# A nanobody against intraflagellar transport protein 25 homolog

Target sequence: MRKVDLCLSSEGAEVILATSSDEKHPPESVIDGNPETFWTTTGMFPQEFIISFHKHVRIEKLVIQSYLVRTLRIEKSTSKEPVDFEQWIEREFTHTEGQLQNEIMACECSATYLRVIIVSAFDHFASVHSISAEGVAISDLS

Starting nanobody sequence: QVQLVESGGGLVQAGGSLRLSCAASGSISNFLRMGWYRQAPGKQRELVAAIIFDGSLRYADSVKGRFTLSRDNAKNTVYLQMNSLKPEDTAVYYCNVILRGSYWGQGTQVTVSS

Co-folded model of the target and the binder:
Amino acid sequence: MRKVDLCLSSEGAEVILATSSDEKHPPESVIDGNPETFWTTTGMFPQEFIISFHKHVRIEKLVIQSYLVRTLRIEKSTSKEPVDFEQWIEREFTHTEGQLQNEIMACECSATYLRVIIVSAFDHFASVHSISAEGVAISDLS
Amino acid sequence: QVQLVESGGGLVQAGGSLRLSCAASGSISNFLRMGWYRQAPGKQRELVAAIIFDGSLRYADSVKGRFTLSRDNAKNTVYLQMNSLKPEDTAVYYCNVILRGSYWGQGTQVTVSS
Repeated sequence: MRKVDLCLSSEGAEVILATSSDEKHPPESVIDGNPETFWTTTGMFPQEFIISFHKHVRIEKLVIQSYLVRTLRIEKSTSKEPVDFEQWIEREFTHTEGQLQNEIMACECSATYLRVIIVSAFDHFASVHSISAEGVAISDLS
Repeated sequence: QVQLVESGGGLVQAGGSLRLSCAASGSISNFLRMGWYRQAPGKQRELVAAIIFDGSLRYADSVKGRFTLSRDNAKNTVYLQMNSLKPEDTAVYYCNVILRGSYWGQGTQVTVSS
């Protein structure tokens, strides 16, 4: 079994929904593996995006690099469709002036979708620079 | 990779003015937030002035009306005009740009004598 970053678009992951987007900072930036790109919110909180893995995966670790996020909630689904989400993780992030946030979450779960919710922020916007999920594919959706 | 170089610091009497410059060596057109921080001896680094990607401006309450943030996009440079300087403005002033990462300049000393 090969451990990979399950969130990378090169591994088949896709952002299928985002509640807001700046044209220069689209939601696909979160999983494109490009160090120059990031997603930023443009509306009132809460704001969210949904990642489809397009397969069943087991996640062992999440790493999120962000800016100005205060409260983050992550929900998961094991359904074939992006429904029946249940809460998995909720975290209060800290903010240090002039620094990005780097949060590591060592939690095991099975999923076909992740719903990442920025509940609140330290300013009128927040950004997500990357989300990575170390783990393995369990099965295709066939 | 972005490198930031501050200039314009120095010694000035209270009531005087200084203009700080921050020149960037790489593209900063895709910034999230950029501006100036300062740190006085024995204190935490604090925000002085910033511009957000959407054009919004932020100023510390202690500098509102005295300091003005501006930029010259053609020169890839950020400025801090500091007027009516006070001894409590004495600090090392740092340029910061938030992009994919956080980039800092080396700092420039501002000393305001009474």

Residues are numbered sequentially along each chain, not by an antibody scheme. The site on intraflagellar transport protein 25 homolog combines a strand surface, including Phe38, Thr40, Tyr67 and His129, with loops around Asp22, Glu36, Gly98 and His124. The binder's CDR1 lies over the strands, CDR2 faces His124 and Phe125, and CDR3 stretches between Glu36 and Gly98.

All structures and outcomes here come from computation, with no laboratory measurement. Each step applies swaps to the baseline, the best design so far, and every swap names a binder position.

## The rim around His124 and Glu36

Step 1, D54E+R100L+S102Q, ranks far lower than the starting design. Binder Asp54, Arg100 and Ser102 hydrogen-bond to target His124 and the backbones of Pro35 and Gly98, respectively. The variant has no reliable pose, and with all three changed together, no single swap can be blamed.

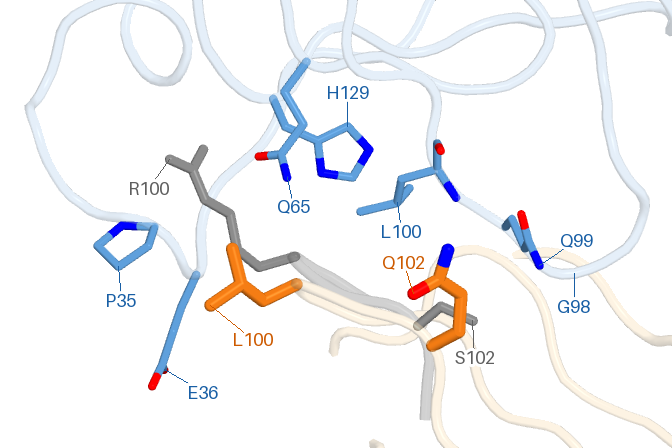
R100L and S102Q near target Pro35, Glu36, Gly98 and His129, with old side chains gray, new ones orange and target residues blue. Dashes in these pictures mark polar contacts in a single prediction; the description keeps to bonds found in a majority of the models.

Step 2 tries D54S alone, which is expected to hurt. The binder again cannot be placed with confidence. Serine is shorter than aspartate and uncharged, so it may be unable to keep the hydrogen bond to target His124. Asp54 stays.

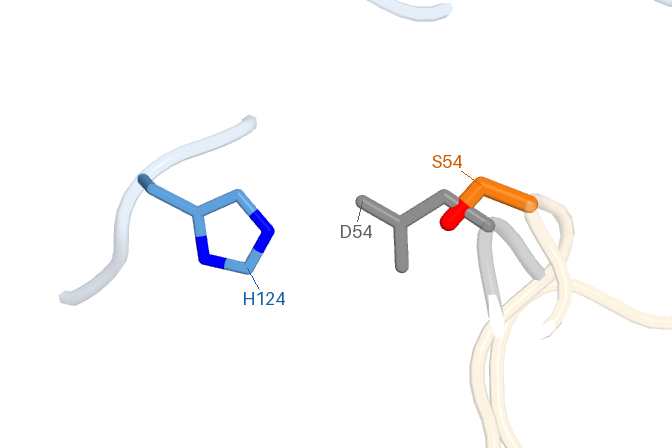
D54S beside target His124.

With N30Y, step 3 also ranks lower and is dropped. Binder Asn30 in CDR1 hydrogen-bonds to the backbone of target Glu36, whereas tyrosine rests against target Lys24. The new packing apparently does not repay the lost polar contact.

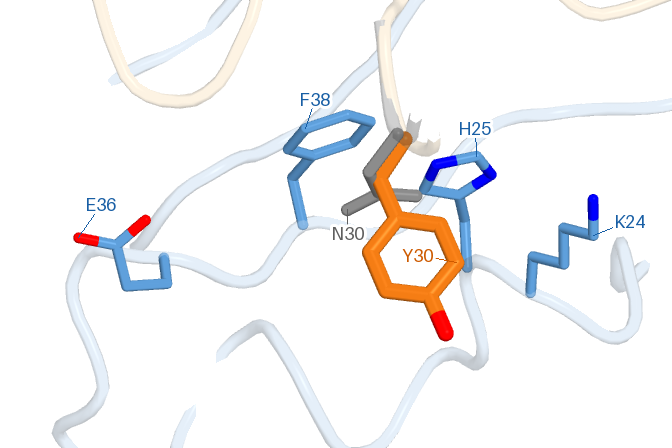
N30Y among target Lys24, His25, Glu36 and Phe38.

Step 4, S56T+R100F, is expected to be a stronger binder and becomes the baseline. In CDR2, Ser56 only grazes target His124, while threonine, with its extra methyl group, packs against it. In CDR3, Phe100 lies on target Glu36 but gives up arginine's contacts with Pro35 and His129. Binder Tyr37 also loses a hydrogen bond to the target Gly98 backbone. The closer fit at position 56 may contribute, but neither swap is isolated.

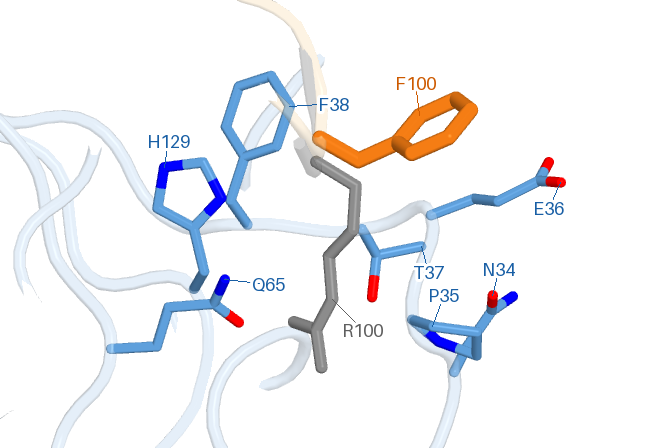
R100F with target Pro35, Glu36, Thr37 and His129.

## The aromatic face and its borders

In step 5, F53D ranks far lower, leaving the baseline unchanged. Binder Phe53 in CDR2 covers target Thr40 and Phe125, and with aspartate no dependable pose emerges. A small charged group probably cannot replace a ring on this surface, and the nearby target Asp22 may repel it.

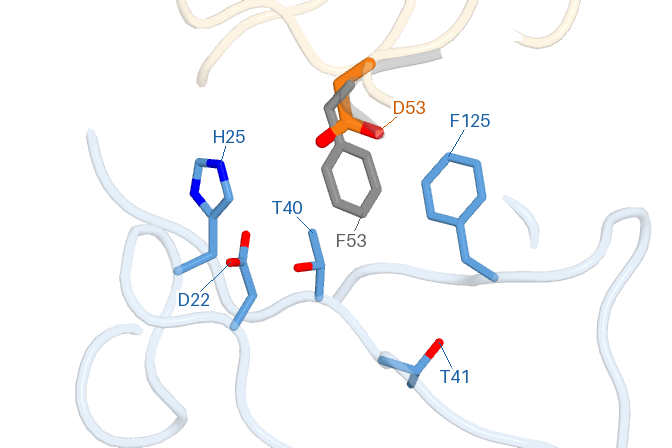
F53D near target Asp22, Thr40 and Phe125.

Step 6 combines R33M+R58K+F100S and ranks higher, so all three swaps carry forward. Binder Arg33 packs on target Tyr67 and forms a salt bridge with Glu97, while methionine only brushes Tyr67 and Phe125. Lys58 keeps the salt bridge to target Asp123 but loses arginine's hydrogen bond to His124. Ser100 still touches target Glu36, and binder Phe53 now reaches target Thr42. With polar contacts lost, the gain is not readily explained.

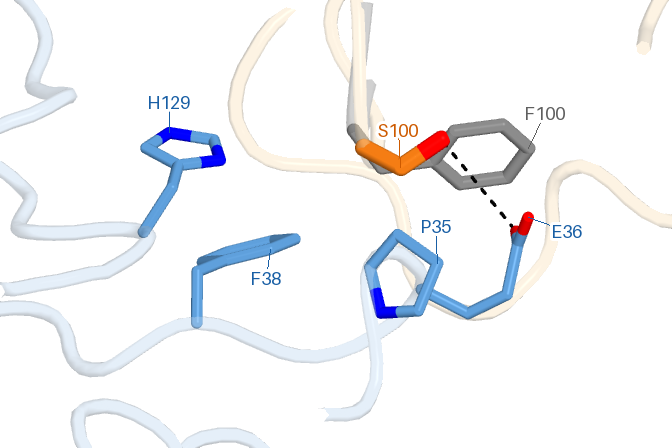
F100S beside target Pro35, Glu36, Phe38 and His129.

Step 7, L32N+N96E, is expected to hurt badly and is discarded. Binder Leu32 in CDR1 nestles among target Phe38, Tyr67, Phe125 and Ser127, whereas binder Asn96 hardly meets target Gly98. The variant's placement is uncertain. A polar amide among three aromatic rings is a plausible cause, though the added charge at 96 could also matter.

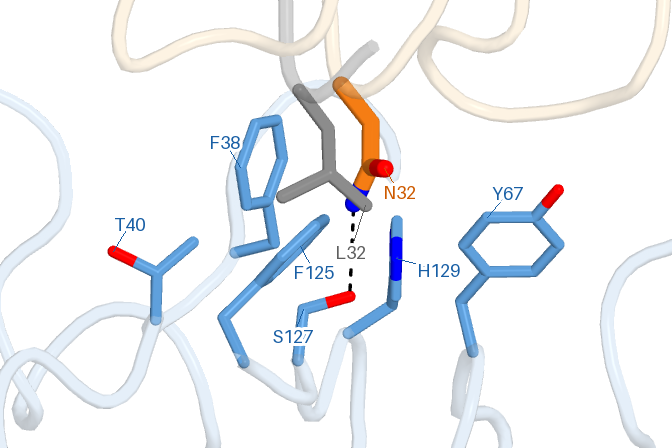
L32N among target Phe38, Thr40, Tyr67, Phe125 and Ser127.

S29V+N30I+S102N, in step 8, ranks far lower and is not kept. Binder Ser29 and Asn30 now only skim the target near Lys24. Valine makes no consistent contact, and isoleucine just reaches target His25. Asn102 preserves serine's hydrogen bond to the target Gly98 backbone. Elsewhere, binder Ile98 leaves target Gly98 and binder Phe53 gains target His25. These modest shifts hardly account for so large a drop.

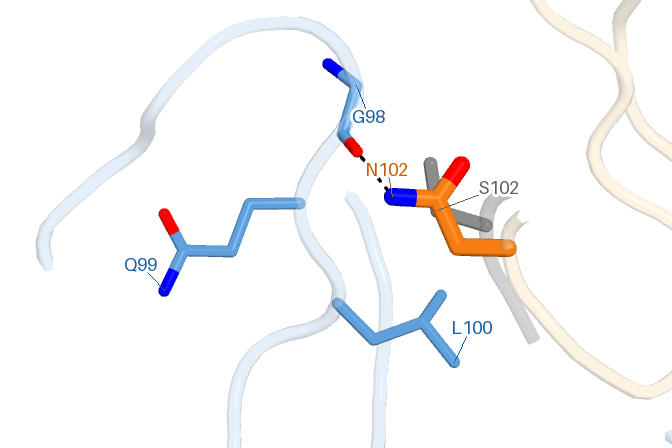
S102N next to target Gly98, Gln99 and Leu100.

Step 9 restores three starting residues with M33R+T56S+S100R, and is expected to be a much weaker binder. Arg33 hydrogen-bonds to and packs on target Tyr67, and Arg100 packs on target Pro35 and forms a salt bridge with Glu36. However, Ser56 loosens from target His124, and binder Phe53 loses target Thr42. Added polar contacts need not help, perhaps because charged groups give up favorable interactions with water to make them. The baseline stands.

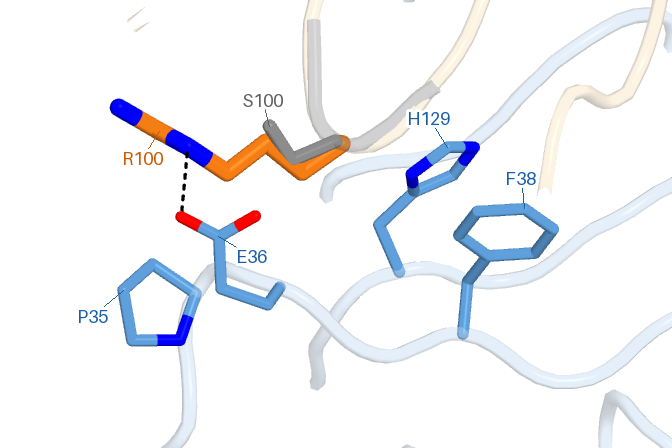
S100R with target Pro35, Glu36, Phe38 and His129.

## The Phe125 patch and the Gly98 loop

Step 10, N30S+L32M+F53P, ranks far below the baseline and is set aside. Ser30 remains peripheral, and Met32 keeps leucine's partners while adding target Thr40. Pro53 retains only target Phe125, losing Asp22, Thr40 and Thr42, and binder Ile52 and Thr56 both come off target His124. Binder Met33 and Tyr37 gain contacts with target Tyr67 and Gly98, but the weakened CDR2 packing probably outweighs them.

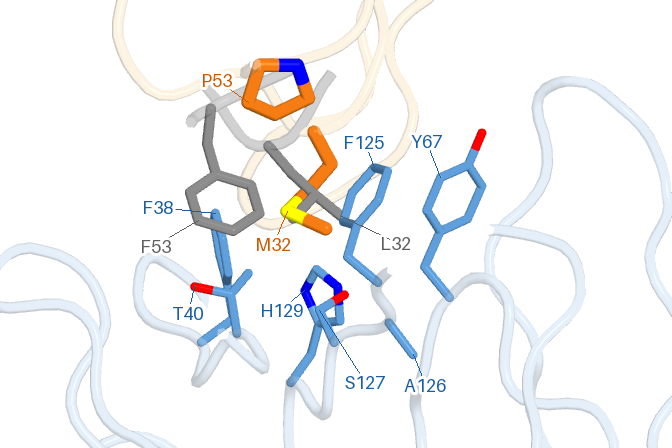
L32M and F53P with target Phe38, Thr40, Tyr67 and Phe125.

In step 11, F53K alone is expected to hurt greatly, so Phe53 stays. Lysine touches target Thr40 but not Asp22, Thr42 or Phe125, and binder Thr56 slips off target His124. Since both a negative and a positive residue fare poorly here, the patch seems to favor a broad nonpolar ring over either charge.

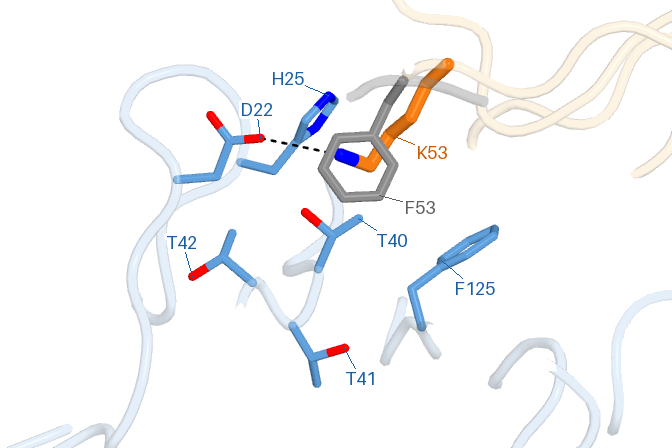
F53K near target Asp22, Thr40, Thr42 and Phe125.

Step 12, I52L+K58H+I98D, ranks much lower, has no trustworthy pose and is dropped. In the baseline, binder Ile52 lies on target His124 and Phe125, Lys58 pairs with target Asp123, and Ile98 lies on target Tyr67 and Gly98. Leucine changes the branching, histidine is mostly uncharged, and aspartate puts a charge against a ring. Any of these could be responsible.

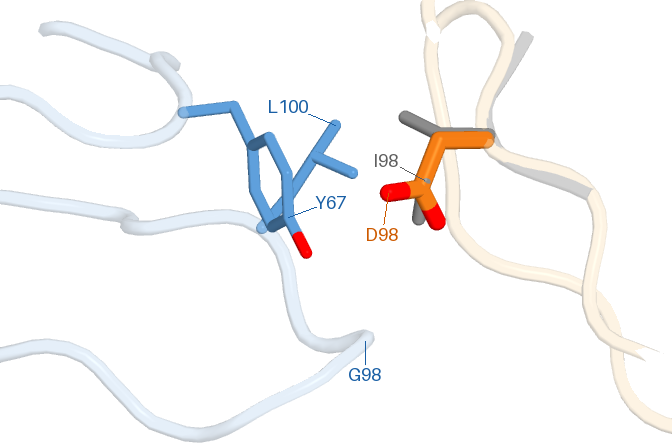
I98D, laid onto the earlier design's pose, near target Tyr67, Gly98 and Leu100.

Step 13 makes S102T, which is expected to be a weaker binder. Serine's hydrogen bond to the target Gly98 backbone gives way to glancing contacts with target Gly98, Gln99 and Leu100. Threonine also has a hydroxyl, but its methyl group may prevent the same alignment. Ser102 is retained.

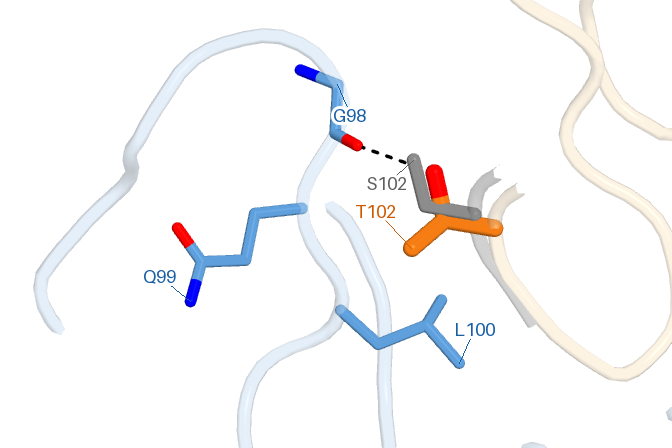
S102T beside target Gly98, Gln99 and Leu100.

L32Y+F53N+T56S, in step 14, ranks far lower and is discarded. The binder loses Leu32 from the target's aromatic cluster, Phe53 from the Thr40 patch and Thr56 from beside His124, and no convincing pose results. Tyrosine may be too bulky and asparagine too polar, but their effects cannot be separated.

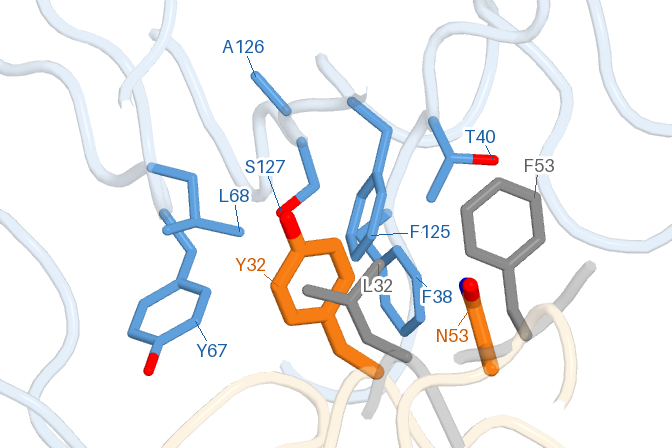
L32Y and F53N with target Phe38, Thr40, Tyr67 and Phe125.

## Around His129 and Tyr67

Step 15, G101N, is expected to help and gives a new baseline. Binder Gly101 barely reaches target Leu100, and asparagine adds only a light touch on target Gln65. These contacts explain little. Replacing a flexible glycine may instead steady CDR3.

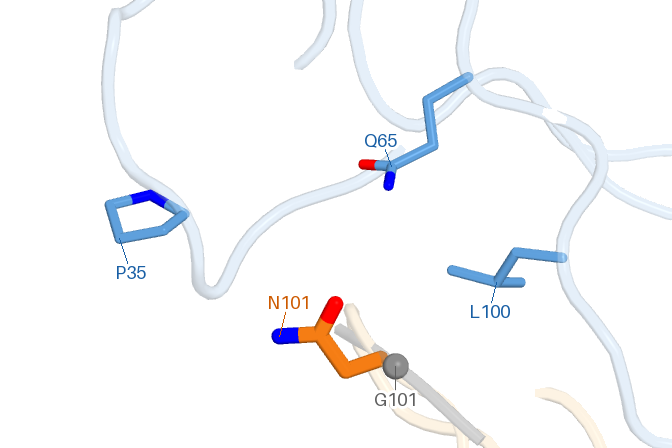
G101N near target Pro35, Gln65 and Leu100.

In step 16, S100F ranks higher and is carried forward. In this baseline, Ser100 touches target Glu36 and hydrogen-bonds to the target Pro35 backbone. Phenylalanine gives up that bond but spreads over target Pro35, Glu36, Thr37 and His129, keeping its own backbone hydrogen bond to His129. Binder Phe53 also gains target His25. The ring's wider coverage probably helps, which suggests that the gain in step 6 comes from the swaps at 33 or 58, although the background differs.

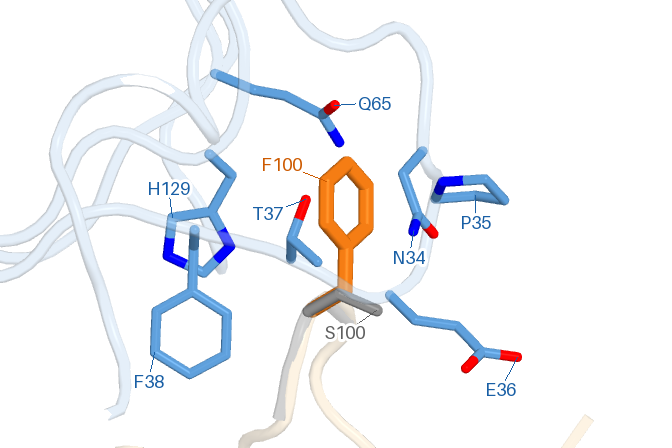
S100F with target Pro35, Glu36, Thr37 and His129.

Step 17, M33F, is expected to be a far weaker binder, so Met33 stays. The ring only grazes target Tyr67 and loses methionine's faint contact with Phe125. Binder Ile98 regains target Gly98, but binder Phe53 loses target His25, and binder Phe100 loses target Thr37 and its backbone bond to His129. A rigid ring here may nudge the whole binder out of position.

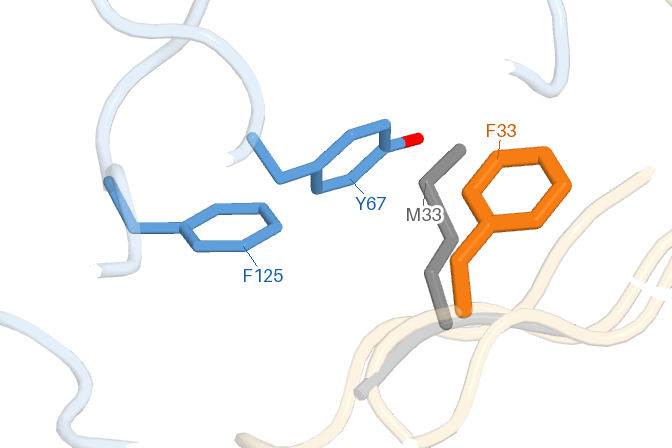
M33F beside target Tyr67 and Phe125.

With F100L, step 18 ranks far lower and is not kept. Leucine holds on to target Pro35, Glu36 and His129, including the backbone hydrogen bond, and binder Leu99 adds another to His129. Only the Thr37 contact disappears, which seems little for such a drop. Since even serine appears better tolerated, shape probably matters here more than hydrophobicity alone.

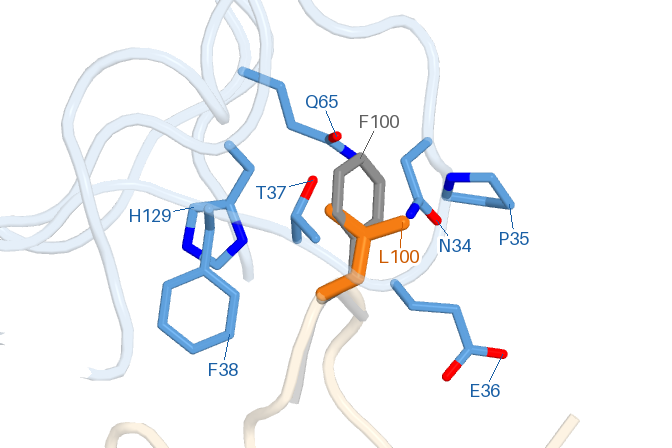
F100L with target Pro35, Glu36, Thr37 and His129.

## What the target wants from a binder

The best design overall comes from step 16 and carries R33M+S56T+R58K+R100F+G101N. It ranks far higher than the start, and its interface is predicted with confidence.

Final nanobody sequence: QVQLVESGGGLVQAGGSLRLSCAASGSISNFLMMGWYRQAPGKQRELVAAIIFDGTLKYADSVKGRFTLSRDNAKNTVYLQMNSLKPEDTAVYYCNVILFNSYWGQGTQVTVSS

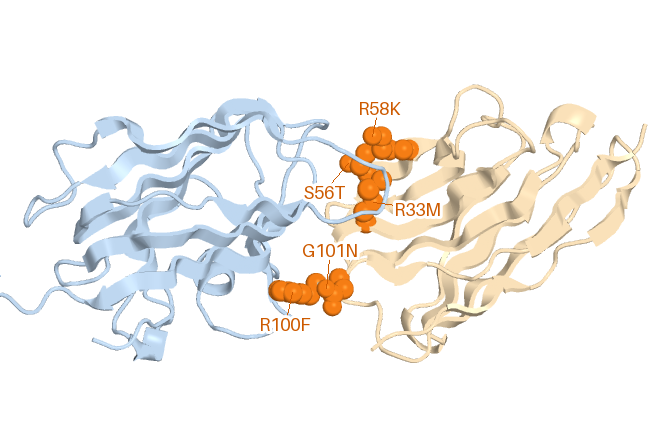
The whole final complex, with the target pale blue, the binder pale orange and side chains that differ from the start as orange spheres.

The predictions favor an interface built on well-fitted nonpolar side chains. Binder Phe53 covers the target's Thr40 and Phe125 patch, and binder Phe100 covers target Pro35 to Thr37 and His129, with single swaps supporting both rings. Binder Leu32 sits among target Phe38, Tyr67 and Phe125, flanked by binder Ile52 and Ile98, though these three are only tested in combinations.

Around this core, the predictions favor short polar residues in the binder: Asp54 bonding to target His124, Ser102 bonding to the target Gly98 backbone, and asparagine rather than glycine at 101. Binder Thr56 against target His124 and binder Lys58 opposite target Asp123 belong to swap sets that rank higher. Framework Tyr37 and Trp104, never varied, hold target Glu97 and Gly98.

The predictions disfavor a charge at binder position 53, phenylalanine in place of Met33, leucine at 100, serine at 54, tyrosine at 30 and threonine at 102. They also caution against restoring long charged side chains merely to add polar contacts.